The target was a restriction endonuclease from Chromohalobacter: MTHIGTFITESETSVKEKLSQALETLLERDSHLLTASATERSLSFRLGMYLQQAFPDWDVDIEYNRWSGPCKRTRHMTTVSHTADTDARTAYPDIIIHHRGTHENLAAIEVQKSTNSFGKHQDIKKIQSYKRDSGFHHAIFVDIGVGDDAGRTQVELMP

The starting design was a 64-residue minibinder: SRERVRRQARRYRREIDREYEEILAAIRAANGGEPTDAERAMLARYFAAVYDEMFDELRRLAAQ

Backbone model:
């Protein structure tokens, strides 16, 4: 009885508020990275640190989800996309909020720089699969403004 | 061949080192100093996962 629905999630509203707090901290402390259009991985790491501060009862991890060498394997990526099957390595979210060693998966977060908006449909399909296939309670897409767009962020929670 | 796997391993290690230095530089720039203990712990967890993925990929390559 005590385990039914008591610890596995936070409300959508609570998650949005804490994510907004983490993004505000990123904008405040790392404006130089944003104006310089730092790599998505560097921005994800900084955001992950601020998320950990906002979610102290959870574990925040940055996932490496596309290891196939120093450059993209575009031929293999195209083949996977053509067949509609997802490579397990390319399906990992950029940031996860969970309890390590458990199946308590609160949120999967995909991070994109504003200069990469062309791939948004692929990223949305990817993040939606995390709810379906990996049991994340919230699937979230975050677009971070860089360069001329520094200071703007967009957050989209997937249904 | 074993030599192809060894070359790929060296390539992966160089890429991992480059990524580490990029992230560390970003942390130092934001902090105006060295990483905190929490940042170091997160770095350690992240790169442990990166090394695990590298090892899995090299094992897959060696099986071809």
């Amino acid at each position: 009885m005590t385990h039914i629905g008591t610890f596995i999630t936070e409300s959508e509203t609570s998650v949005k508020e804490k994510l907004s707090q983490a993004l505000e901290t990123l904008l405040e402390r790392d404006s130089h990275l944003l104006t310089a259009s730092a790599t998505e991985r560097s921005l994800s790491f900084r955001l992950g640190m601020y998320l950990q501060q906002a979610f102290p009862d959870w574990d925040v991890d940055i996932e490496y989800n596309r290891w196939s060498g120093p450059c993209k394997r575009t031929r293999h990526m195209t083949t996977v996309s053509h067949t509609a099957d997802t490579d397990a390595r390319t399906a990992y979210p950029d940031i996860i909020i969970h309890h390590r060693g458990t199946h308590e998966n609160l949120a999967a977060i995909e991070v994109q720089k504003s200069t990469n908006s062309f791939g948004k449909h692929q990223d949305i399909k990817k993040i939606q699969s995390y709810k379906r296939d990996s049991g994340f309670h919230h699937a979230i897409f975050v677009d971070i403004g860089v360069g001329d767009d520094a200071g703007r962020t967009q957050v989209e929670l997937m249904p | 061949s074993r030599e192809r796997v060894r070359r790929q391993a060296r390539r992966y290690r160089r890429e991992i080192d480059r990524e580490y230095e990029e992230i560390l530089a970003a942390i130092r720039a934001a902090n105006g100093g060295e990483p905190t203990d929490a940042e170091r712990a997160m770095l350690a967890r992240y790169f442990a996962a990166v090394y695990d993925e590298m090892f899995d990929e090299l094992r897959r390559l060696a099986a071809q």

The site combined a helical face of the target, bearing Arg41, Phe45 and Met49, with a strand and loop running through Ile62, Tyr64 and Trp67. The binder laid two helices across it. All structures and binding changes described here were computed, and none was checked by measurement. Throughout, substituted residues are the binder's, and the residues they touched are the target's.

## Round 1: Y46I

Tyr46, in the second helix, hydrogen-bonded to the target's Arg41 and packed against Phe45, Ile62 and Tyr64. In the prediction, Y46I was a major setback. No reliable pose emerged, probably because isoleucine lacks both the ring's reach and its hydroxyl.

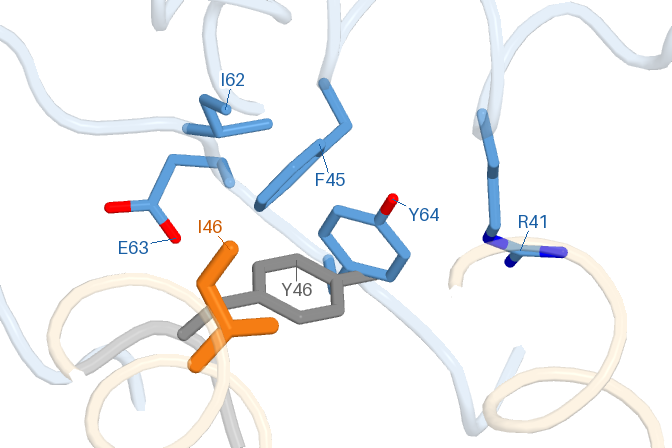
Y46I near the target's Arg41, Phe45, Ile62 and Tyr64, with the old side chain gray, the new one orange and target residues blue. Dashes in these pictures mark polar contacts in a single prediction; some don't hold up in repeat predictions, and the text doesn't count them.

## Round 2: V50A

Val50, one turn along, rested against the target's Tyr64 and Trp67. Put simply, V50A was predicted to make the binder stick more tightly. Alanine kept only the Tyr64 contact, while the binder's Glu19 and Glu22 gained hydrogen bonds to the target's Tyr64 and Ser42. Less bulk may have let the helices settle differently. This became the working design.

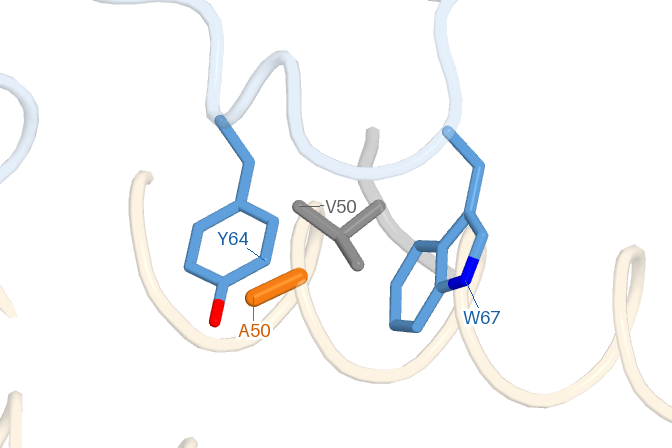
V50A beside the target's Tyr64 and Trp67.

## Round 3: A29K/E57M

Ala29, in the first helix, grazed the target's His32, and Glu57, in the second, lay against Trp67. After A29K/E57M, the modelled hold was looser than the working design's. Lysine packed on His32 and methionine on Trp67, so these contacts offered no explanation.

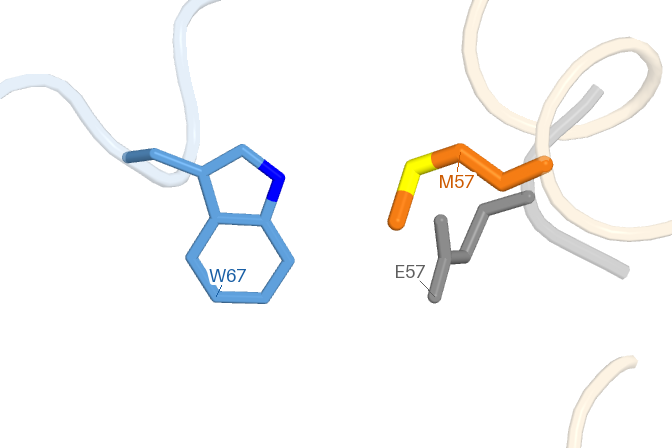
E57M beside the target's Trp67.

## Round 4: E22Q/Y46I

Glu22, in the first helix, hydrogen-bonded to the target's Ser42, while Tyr46 sat against Phe45, Ile62 and Tyr64. Predicted affinity was severely compromised. No dependable pose was found, as with Y46I alone, making the missing tyrosine the likely cause.

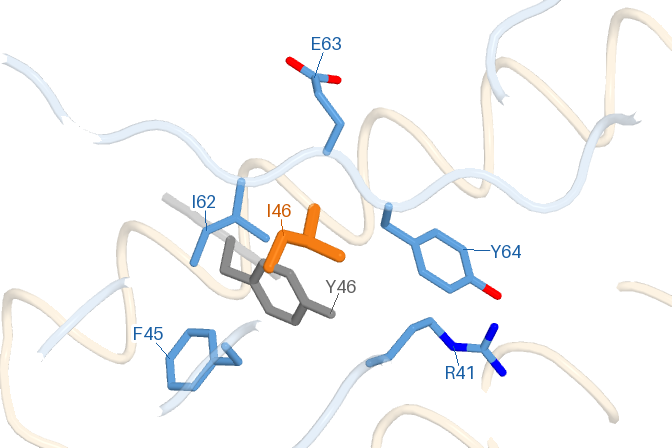
Y46I among the target's Arg41, Phe45, Ile62 and Tyr64.

## Round 5: A50I/E53P

Ala50 touched the target's Tyr64. Nearby Glu53 lay against Trp67 and formed a salt bridge with Lys72. The computed result was a large setback. The pose shifted, leaving isoleucine just brushing Arg41 and proline Cys71. Proline disrupts helices and isoleucine added bulk, so either could have been responsible.

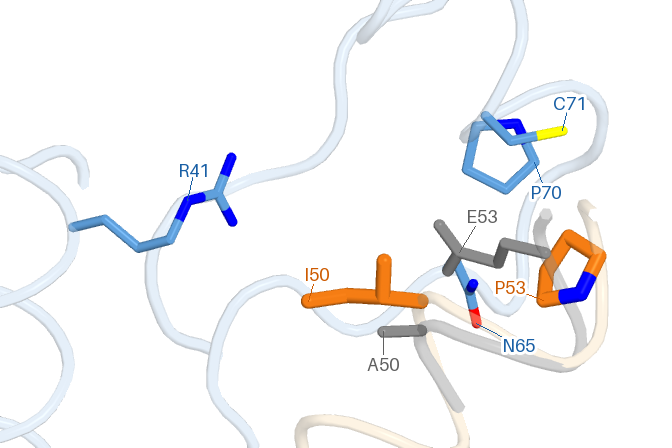
A50I/E53P near the target's Arg41 and Cys71, with the old binder laid onto the new pose.

## Round 6: I16A

Ile16, in the first helix, made only glancing contact with the target's Tyr64 and Trp67. With I16A, the binder was expected to stick far less tightly. Alanine packed on Trp67, but the binder's Glu15 lost its salt bridge to the target's Arg66. Isoleucine may have been bracing the binder's own helices.

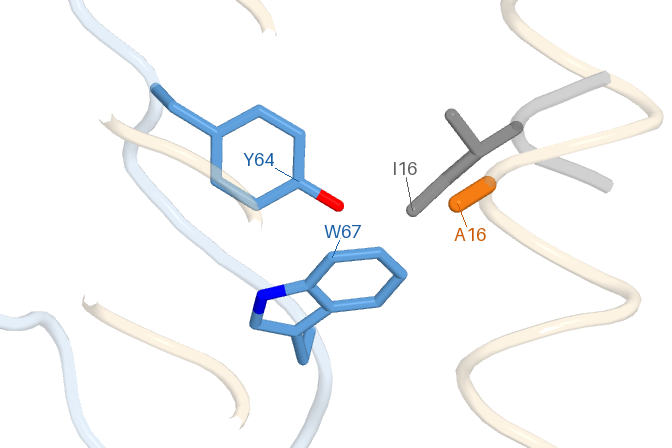
I16A beside the target's Tyr64 and Trp67.

## Round 7: Y46K

Tyr46 lay against the target's Phe45, Ile62 and Tyr64. After Y46K, the predicted grip was much looser than the working design's. Lysine touched Ile62 and hydrogen-bonded to the Glu63 backbone but missed both aromatic neighbours, suggesting that a flexible chain could not replace the ring.

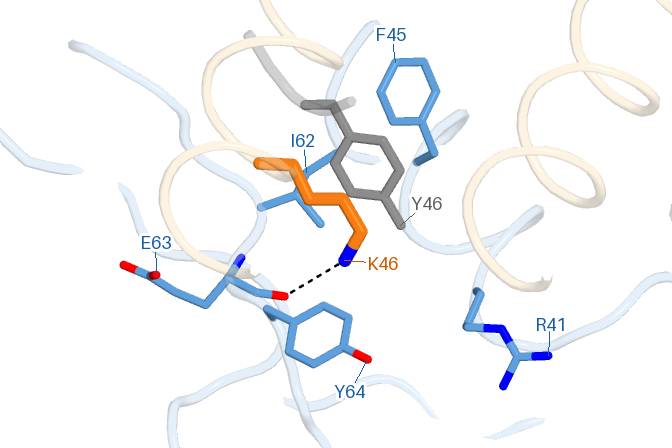
Y46K among the target's Phe45, Ile62, Glu63 and Tyr64.

## Round 8: E19I/L43Y

Glu19, in the first helix, formed a salt bridge with the target's Arg41 and a hydrogen bond with Tyr64. Leu43, in the second, packed on Phe45. Modelled affinity fell sharply, and no credible pose remained. Isoleucine cannot make those polar bonds, and tyrosine may have crowded Phe45, but their effects were not separated.

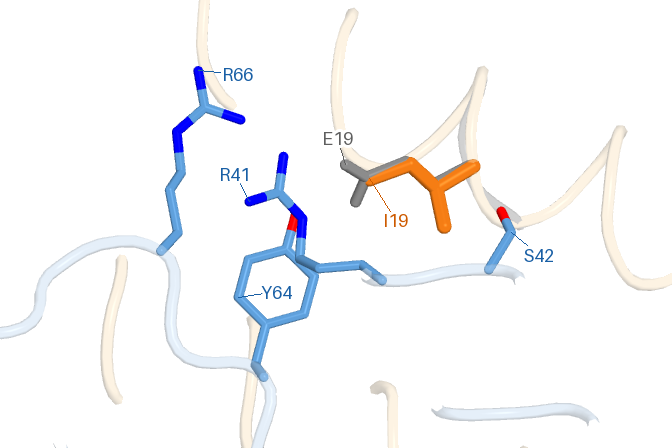
E19I near the target's Arg41 and Tyr64, with the variant laid onto the earlier pose.

## Round 9: D52A

Asp52, in the second helix, formed a salt bridge with the target's Arg75. D52A was a predicted setback. Alanine found no lasting partner, and losing a negative charge near arginine plausibly explained the drop.

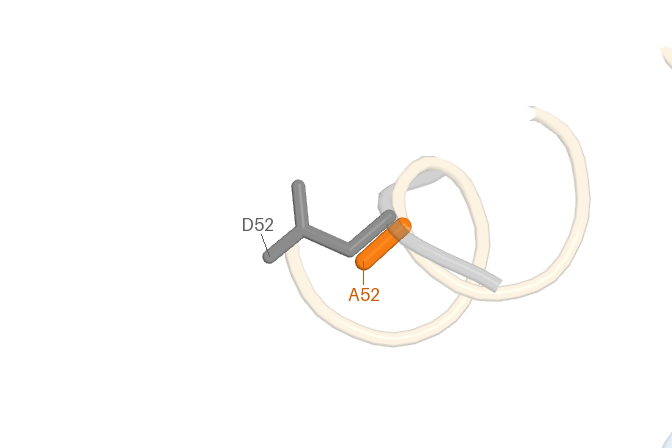
D52A, with the old binder laid onto the new pose and no target residue close enough to draw.

## Round 10: I16A/E57R

Ile16 skimmed the target's Tyr64 and Trp67, and Glu57 leaned on Trp67. The pair was predicted to make the binder stick less tightly. Alanine packed on Trp67, while arginine only brushed Trp67, Ser68 and Gly69. I16A alone had fared worse, so arginine may have partly compensated.

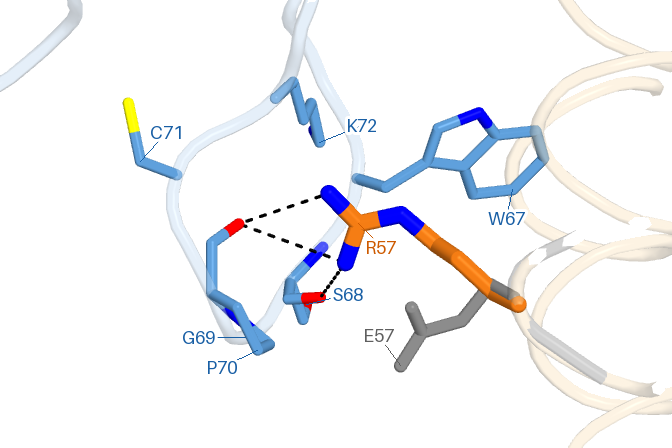
E57R near the target's Trp67, Ser68 and Gly69, with the old binder laid onto the new pose.

## Round 11: E22D/E57M

Glu22 hydrogen-bonded to the target's Ser42, and Glu57 touched Trp67. After E22D/E57M, the computed hold was looser than the working design's. Neither replacement kept a stable contact. Aspartate was perhaps too short to reach Ser42, though methionine could also have contributed.

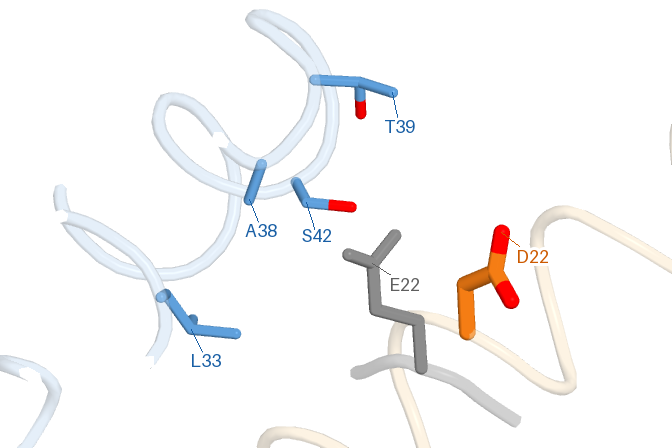
E22D near the target's Leu33, Ala38, Thr39 and Ser42.

## Round 12: E15V/L43S

Glu15, in the first helix, formed a salt bridge with the target's Arg66, and Leu43 packed on Phe45. Predicted affinity was essentially unaltered. Both replacements merely grazed those partners, so the original contacts seemed dispensable, or were offset by new packing from the binder's Ile16 and Met42. The working design stayed unchanged.

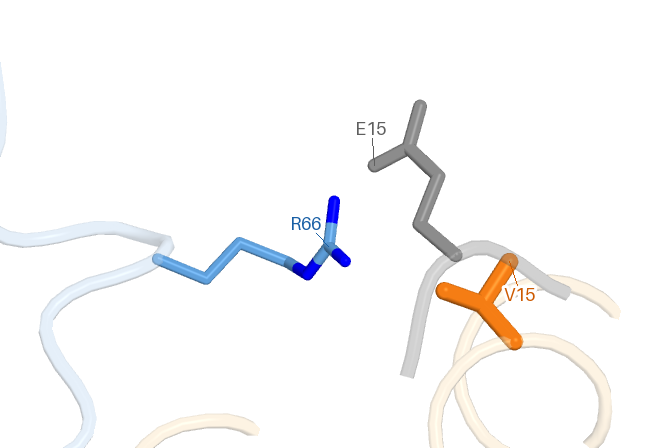
E15V beside the target's Arg66.

## Round 13: M42E/A49G

In the second helix, Met42 packed against the target's Phe45, Met49 and Gln52, while Ala49 brushed Arg75 and His76. The prediction for M42E/A49G was an improvement. Glutamate kept only Phe45, glycine skimmed Tyr64, and the binder's Glu19 gained a hydrogen bond to the target's Thr39. Added negative charge may have suited this arginine-rich site, or glycine may have allowed a closer fit. Both substitutions joined the working design.

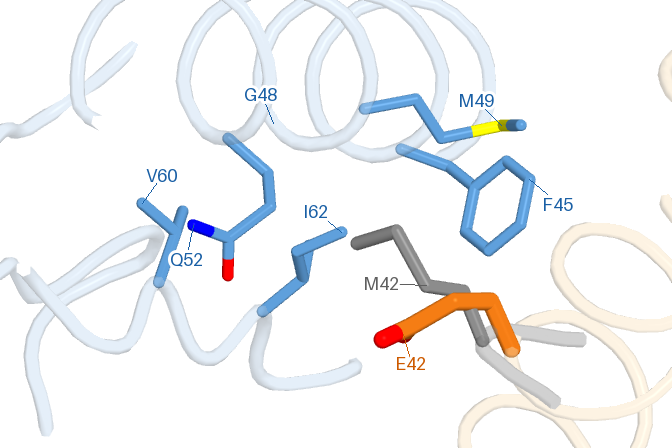
M42E near the target's Phe45, Met49 and Gln52.

## Round 14: E22Q/I23Q

Glu22 now touched the target's Leu33 and Ala38 and hydrogen-bonded to Ser42. Neighbouring Ile23 packed on Ser42 and Phe45. With E22Q/I23Q, the binder was expected to stick about as before. Gln22 lost steady contact, but Gln23 took over the Ser42 hydrogen bond and still touched Phe45, a seemingly even trade. The pair was not kept.

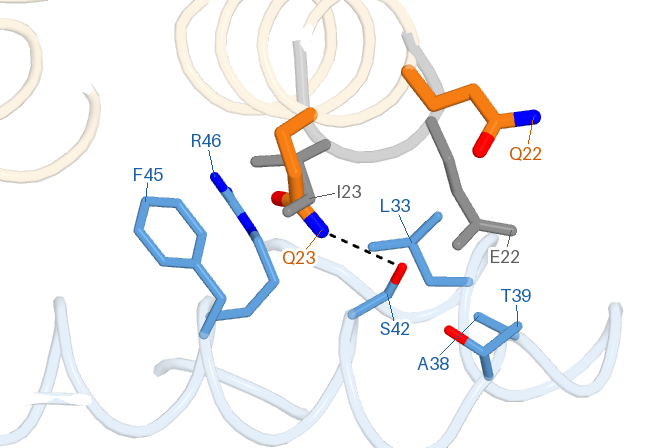
E22Q/I23Q near the target's Leu33, Ala38, Ser42 and Phe45.

## Round 15: E53Y

Glu53 now lay against the target's Tyr64 and Trp67 and hydrogen-bonded to the Arg66 backbone. After E53Y, the modelled grip was far looser than the working design's. Tyrosine packed on Tyr64 and Arg66 but lost Trp67 and the hydrogen bond, suggesting that this loop preferred a carboxylate.

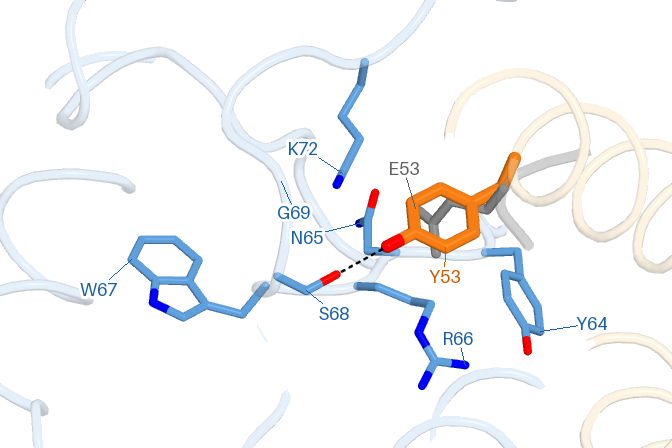
E53Y beside the target's Tyr64, Arg66 and Trp67.

## Round 16: E53L/D56L

Glu53 held those same loop contacts, while Asp56, a turn further on, had no regular partner. Predicted affinity was compromised. Leu53 packed on the target's Tyr64, Arg66 and Trp67 without the hydrogen bond, and Leu56 stayed unengaged. Packing apparently could not replace the polar contact, although losing Asp56's charge may also have mattered.

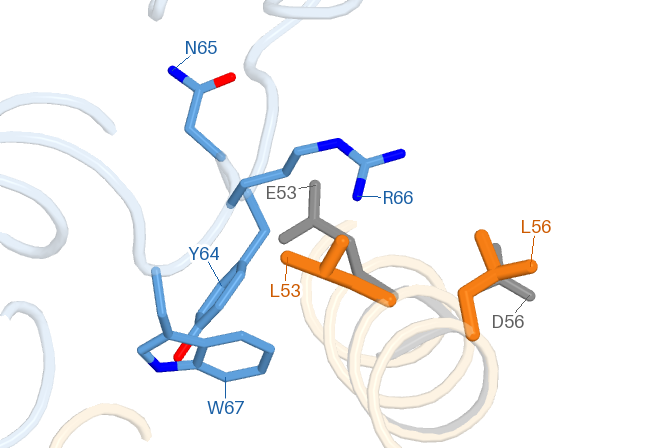
E53L/D56L near the target's Tyr64, Arg66 and Trp67, with the old binder laid onto the new pose.

## Round 17: I27L

Ile27, late in the first helix, packed on the target's Arg46. I27L was a large setback in the model. Leucine kept Arg46 and added Met49, but the binder's Ala30 lost its packing on the target's Arg29. The different branching may have nudged the helix end away.

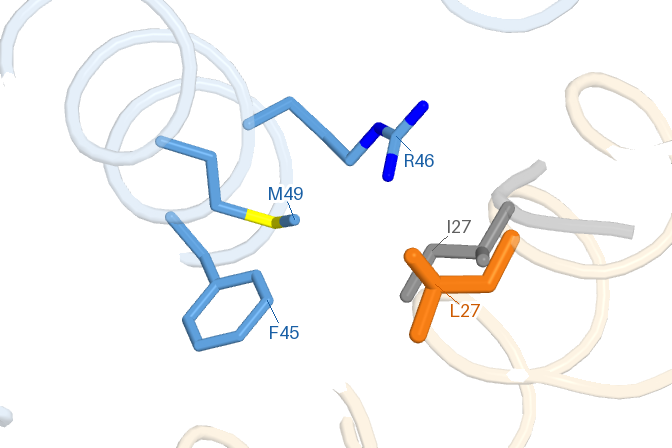
I27L near the target's Phe45, Arg46 and Met49.

## Round 18: I23V

Ile23 rested on the target's Ser42 and Phe45. I23V was predicted to make the binder stick much less tightly. Valine kept both partners, so the local contacts did not explain the size of the loss. Since glutamine had been tolerated alongside E22Q, reach may have mattered more than hydrophobicity.

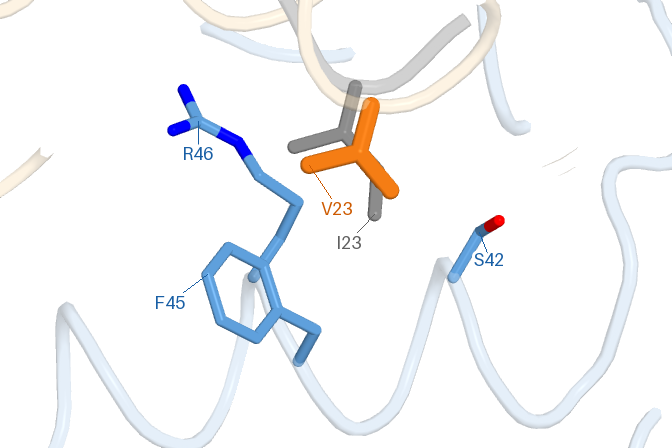
I23V near the target's Ser42, Phe45 and Arg46.

## Round 19: E42Q

Glu42 packed on the target's Phe45. After E42Q, the computed hold was looser than the working design's. Glutamine kept Phe45 and added Met49, while the binder's Glu19 lost its hydrogen bond to the target's Thr39. The two side chains have similar shapes, so the negative charge probably helped, even without a salt bridge.

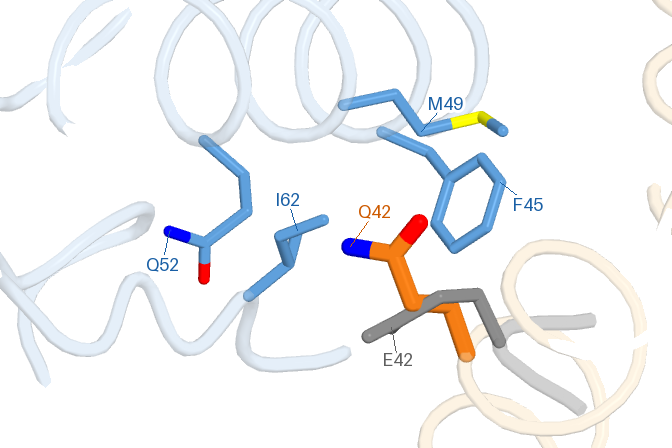
E42Q near the target's Phe45 and Met49.

## The design and its target

The best design overall, predicted to bind far more tightly than the start, carried M42E/A49G/V50A: SRERVRRQARRYRREIDREYEEILAAIRAANGGEPTDAERAELARYFAGAYDEMFDELRRLAAQ

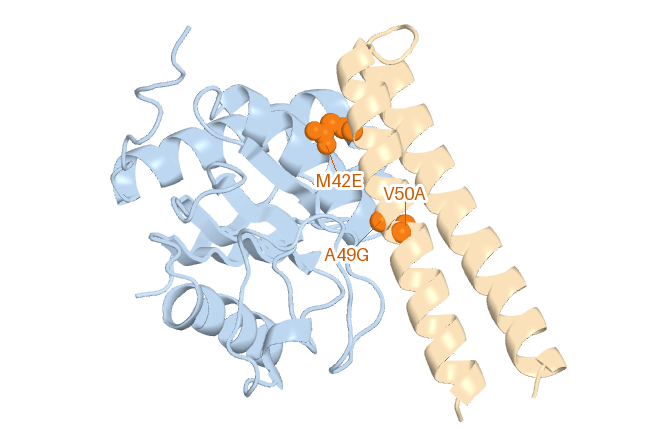
The final complex, with the target pale blue, the binder pale orange and side chains that differ from the start as orange spheres.

The predictions favored an aromatic anchor at binder position 46, with tyrosine spanning the target's Phe45, Ile62 and Tyr64, and a small alanine at position 50. They also favored isoleucine at positions 16, 23 and 27, although glutamine served at 23 in one pairing.

Around that core, the models preferred acidic binder residues: Glu42, Asp52, and Glu53 bonded to the backbone of the target's loop. The binder's Glu19, linking the target's Thr39, Arg41 and Tyr64, looked important but was never changed alone, and neither was Gly49. Binder positions 15 and 43 tolerated smaller residues together.

The predictions argued against replacing the tyrosine anchor, shortening or reshaping the isoleucines, and trading the favored carboxylates for neutral side chains, even when the replacement touched more of the target.